# Side-chain preferences of a nanobody against a nuclear transport factor 2 family protein

The target was a nuclear transport factor 2 family protein from Cyanophyceae: MEAAINAHDIDAFVNCFANDFVGEQPVHPKRNVTGAEQVRKNWTGIFAQVPDLQAKLVAHTIAGDMGWSEWHWQGKHINSTEFNMRGVVVVGLRENTIAWARLYMEPVQSGSNAIL

The starting binder was a nanobody (VHH): QVQLVETGGGLVQPGGSLRLSCTASGFKIIGYNMNWVRQAPGKGLEWLSGIMKVFGLIYYADSVKGRFTISRDNAKNTLYLQMNSLQPDDTAVYFCAKGYYYRDSSGRYRISADYWGQGTQVTVSS

Residues are numbered sequentially along each chain, without an antibody numbering scheme. All structures and outcomes were computed, and none was tested experimentally.

In the starting model, the nanobody's CDR1 lay against target residues A3, A4, D9 and N15, in a largely helical region. CDR2 reached from the target's N-terminus to a mostly nonpolar strand surface that included I62, W71 and V91, while CDR3 met the target loop bearing E95 and N96. Each trial was made from, and compared with, the best design up to that point, called the working design.

## 1. N33L

The CDR1 substitution N33L was strongly disfavored by the calculation. N33 had only grazed target E95 and N96, yet the leucine variant could not be placed with confidence. Such light contact did not explain so large an effect, although a nonpolar group may have been poorly suited to this polar loop.

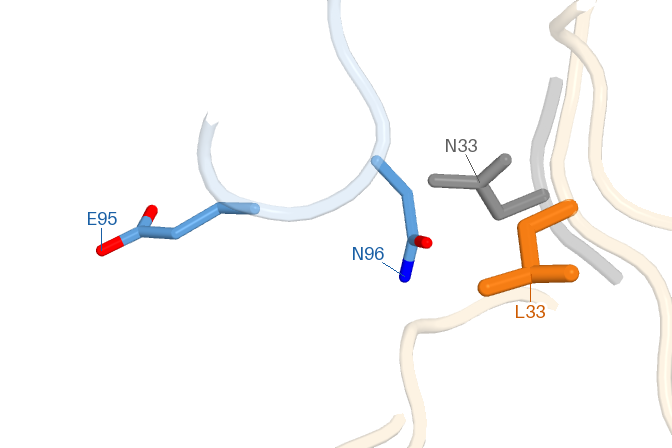
N33L is shown near target E95 and N96, with the old side chain gray, the new one orange and target residues blue. The close-ups each come from a single predicted structure, whose polar contacts are dashed; only those that persist from model to model count as bonds in the text.

## 2. G31N

G31N, also in CDR1, was predicted to impair binding severely. The backbone of G31 had formed a hydrogen bond to target N15, and no reliable complex emerged with asparagine. Because glycine has no side chain, it may have allowed a close approach that asparagine obstructed.

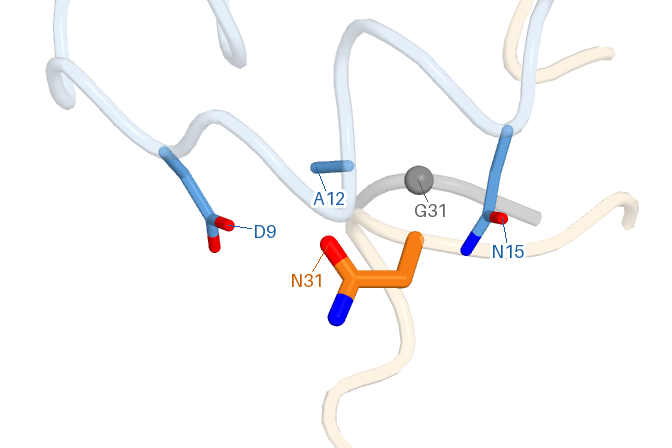
G31N is shown with target D9, A12 and N15.

## 3. G31H

The calculation weighed heavily against G31H. With histidine replacing the glycine that bonded to target N15, the binding arrangement became uncertain. The ring may have been too bulky, or the loop may have needed a backbone conformation that glycine adopts more easily.

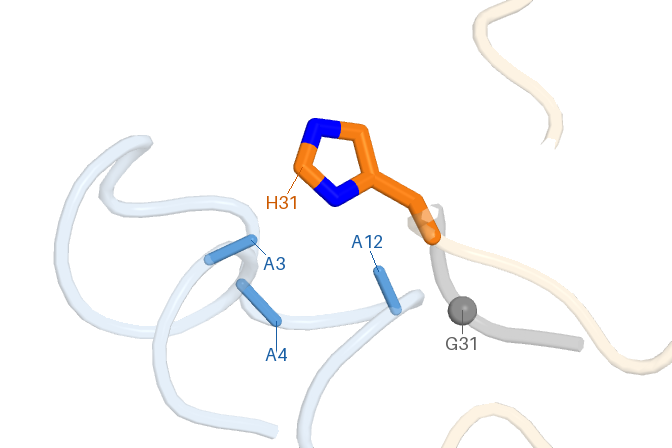
G31H is shown with target A3, A4 and A12.

## 4. N33D

N33D was predicted to improve binding and entered the working design. Whereas asparagine had made marginal contact with target E95 and N96, aspartate formed a hydrogen bond to N96. The two side chains are nearly the same size, but a carboxylate is a stronger acceptor, which plausibly secured the contact without added bulk.

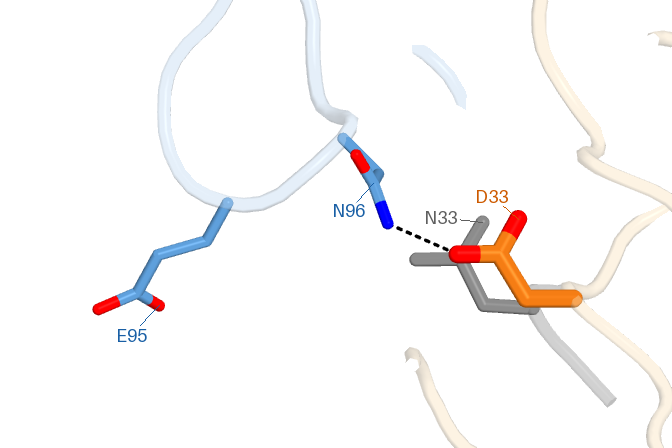
N33D is shown beside target E95 and N96.

## 5. K53L

In CDR2, K53L was strongly disfavored. K53 had made hydrogen bonds to target T97 and the backbone of N15, paired its own backbone with that of M1, and rested against N15, C16 and T97. The variant gave no dependable model. Leucine retains the backbone groups but is branched and lacks a polar tip, so it probably could not reproduce lysine's reach and bonding.

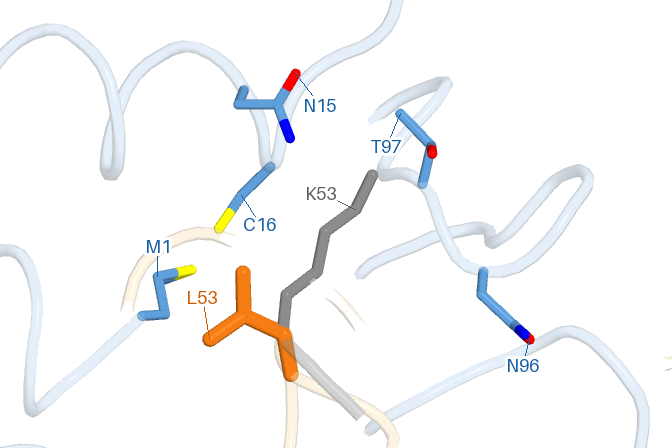
K53L is overlaid on the earlier design's pose, among target M1, N15, C16, N96 and T97.

## 6. F55M and Y100F

Together, F55M in CDR2 and Y100F in CDR3 were predicted to impair binding greatly. F55 had lain across target L57, H60, I62, G67, S69, W71 and V91, and Y100 against target E95 and N96. The variant's position on the target was unresolved. Exchanging a flat ring for flexible methionine could have loosened the packing, and removing the tyrosine hydroxyl could have mattered beside a polar loop, but the effects could not be separated.

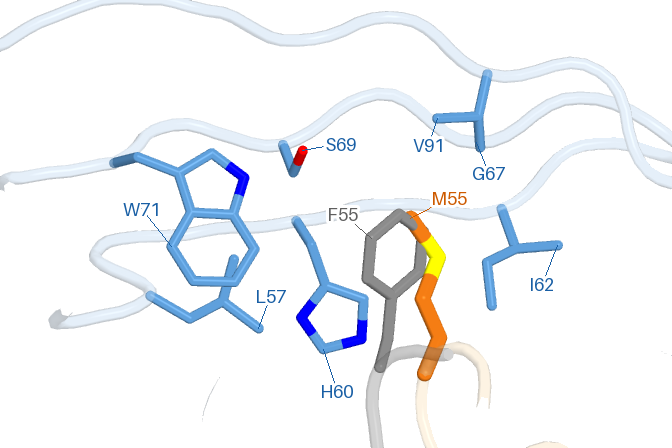
F55M is shown against target residues including L57, H60, I62, W71 and V91.

## 7. K28S and Y101A

The calculation favored the pairing of K28S in CDR1 with Y101A in CDR3, and both were carried forward. The salt bridge from K28 to target D9 became a hydrogen bond from serine. Y101 had made a backbone hydrogen bond to target N96, which A101 only brushed. Elsewhere, binder I30 gained contact with target A12. The shorter serine may have let CDR1 settle closer to the helices, although neither substitution could be credited individually.

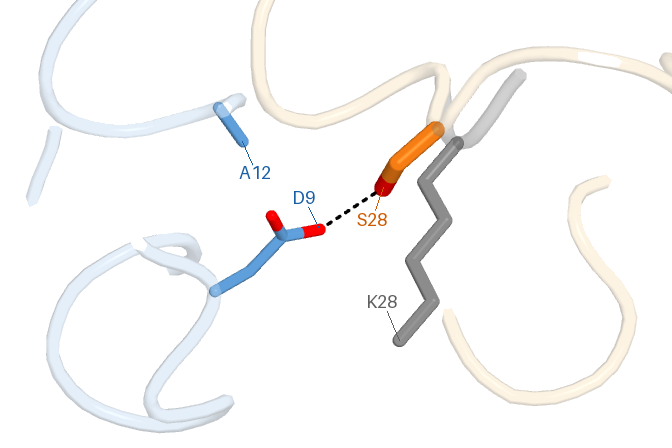
K28S is shown near target D9 and A12.

## 8. M52D

A large loss of binding was predicted for M52D in CDR2. Methionine had rested against target N96, whereas the aspartate variant had no trustworthy placement. The substitution shortened the side chain and introduced a charge, which may have been costly to shield from water, particularly with binder D33 already engaging the same target residue.

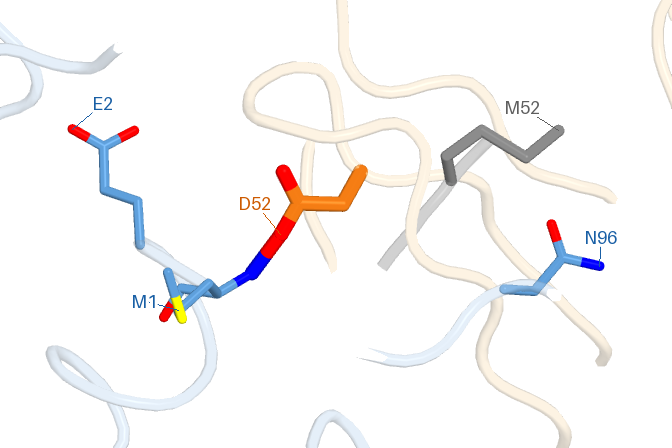
M52D is shown with target M1, E2 and N96.

## 9. L57E

The substitution L57E in the binder's CDR2 was favored and joined the working design. Leucine and glutamate both lay against target H60 and I62, so the contacts did not explain the gain. Possibly the methylene groups of glutamate preserved the packing while its carboxylate was better suited to nearby water or the histidine.

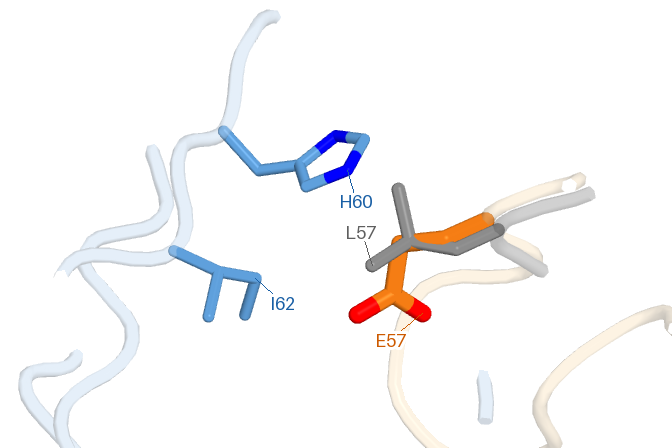
Binder L57E is shown beside target H60 and I62.

## 10. D33Y

D33Y was predicted to impair binding markedly. It removed the aspartate that bonded to target N96, and the complex could no longer be modelled reliably. Taken with the leucine result, this suggested that position 33 suited a compact polar group, and that tyrosine's hydroxyl could not compensate for its large ring.

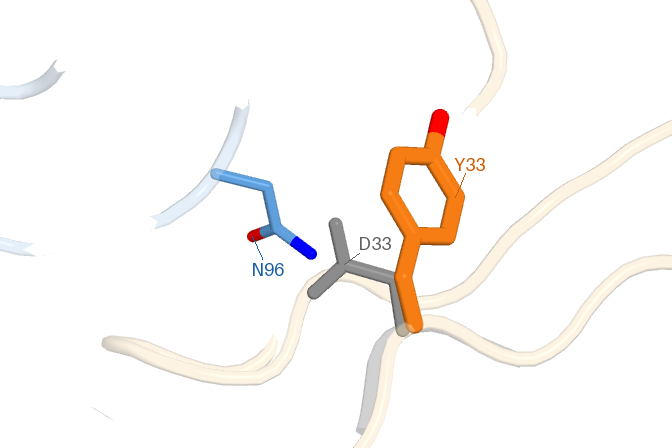
D33Y is shown next to target N96.

## 11. G31D

The calculation strongly disfavored G31D. Glycine had kept its backbone hydrogen bond to target N15 in the working design, but aspartate left the interface undefined. Charge repulsion from target D9 was conceivable. However, asparagine and histidine had fared similarly, so limited space or backbone geometry was the likelier common cause.

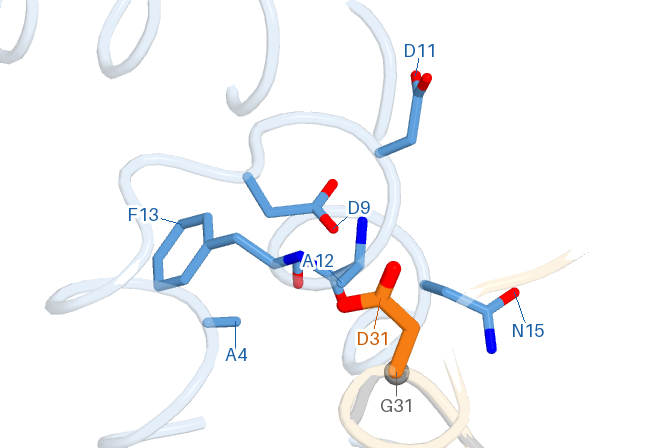
G31D is overlaid on the earlier design's pose, with target A4, D9, D11, A12, F13 and N15.

## 12. K53G

Predicted binding fell sharply with K53G, for which no convincing arrangement was found. Glycine could in principle still pair with the backbone of target M1, but it had no side chain to lie along target C16 and T97 or offer hydrogen bonds. As with leucine, the result pointed to a need for lysine's long chain and charged tip.

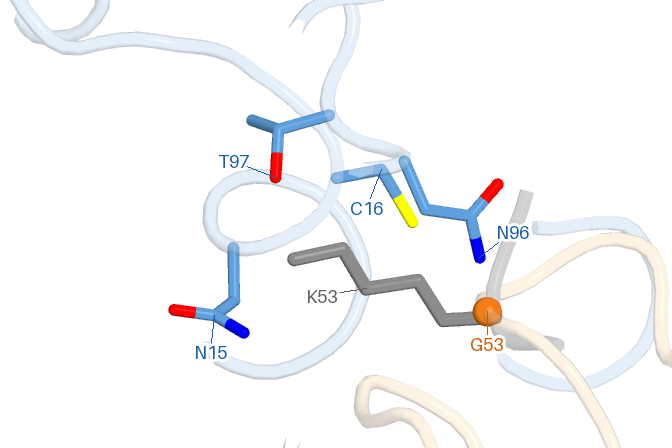
K53G is overlaid on the earlier design's pose, near target N15, C16, N96 and T97.

## 13. I30M and F55L

The combination of I30M in CDR1 and F55L in CDR2 was disfavored. M30 kept isoleucine's contacts with target A3 and A4, lost A12, and reached A7 and D9. L55 retained target L57 and H60 but gave up I62, S69, W71 and V91. Reduced coverage of the strands was a plausible cause, though this trial alone could not assign responsibility.

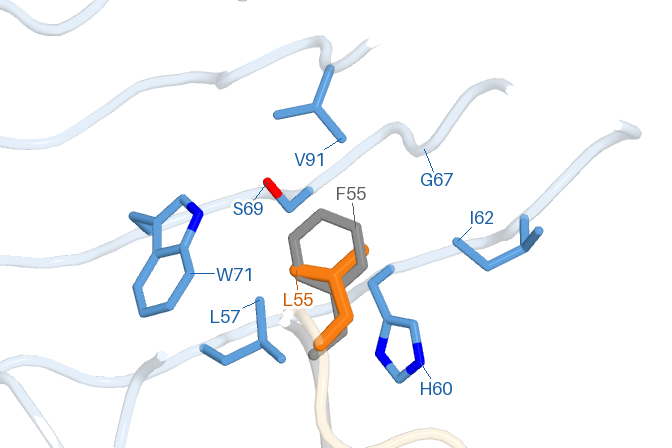
F55L is shown with target residues including L57, H60, I62 and W71.

## 14. F55L

On its own, F55L was predicted to impair binding. Leucine again touched only target L57 and H60, and binder E57 also lost its contact with target H60. This substitution was therefore sufficient to set the design back, probably because leucine could not span the surface covered by the aromatic ring. The separate effect of I30M remained unknown.

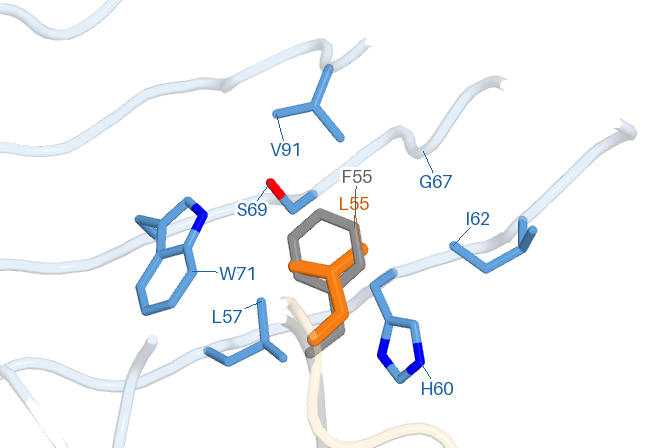
F55L is shown against target L57, H60, I62, G67, S69, W71 and V91.

## 15. Y100D

Y100D in CDR3 was disfavored by the calculation. Tyrosine had leaned against target E95 and N96, whereas aspartate placed a negative charge close to that of E95. Repulsion, along with removal of the ring's packing surface, probably accounted for the result.

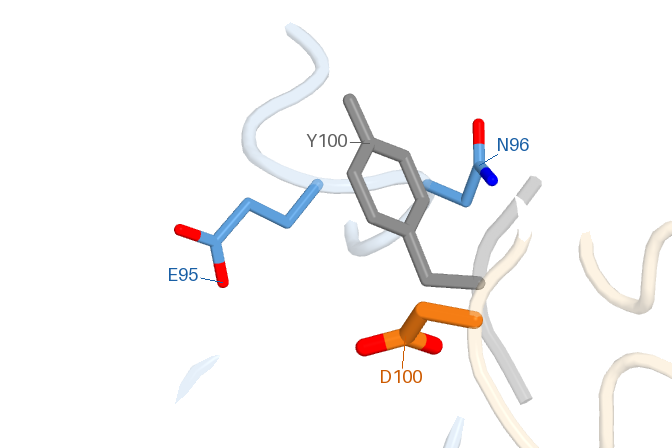
Y100D is shown beside target E95 and N96.

## The final design and the target's preferences

The best design overall carried K28S, N33D, L57E and Y101A, and the calculation favored it strongly over the start.

Its sequence was: QVQLVETGGGLVQPGGSLRLSCTASGFSIIGYDMNWVRQAPGKGLEWLSGIMKVFGEIYYADSVKGRFTISRDNAKNTLYLQMNSLQPDDTAVYFCAKGYAYRDSSGRYRISADYWGQGTQVTVSS

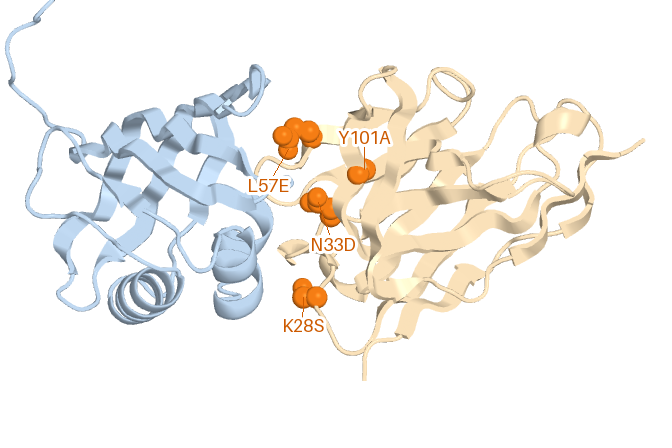
The whole final complex is shown with the target pale blue, the binder pale orange, and side chains that differ from the start as orange spheres.

In the binder's CDR2, the predictions favored an aromatic F55 spread over the target's strands, next to V54, which met target L93 and I98 but was never varied. They also favored the long, hydrogen-bonding K53 near target N15 and T97, methionine over aspartate at binder position 52, and glutamate over leucine at binder position 57.

In CDR1 and CDR3, they favored glycine at 31 against target N15, a compact acceptor at 33 for target N96, and tyrosine at 100 beside target E95. Binder I30 supplied nonpolar contact with the helices, while binder S28 and A101 were supported only as a pair.

The changes to avoid in the binder, according to the predictions, were adding a side chain at 31, placing a bulky or nonpolar group at 33, removing the lysine at 53 or the ring at 55, and introducing aspartate at 52 or 100. Negative charge was thus favored only locally, where it gained a hydrogen bond or preserved the existing packing.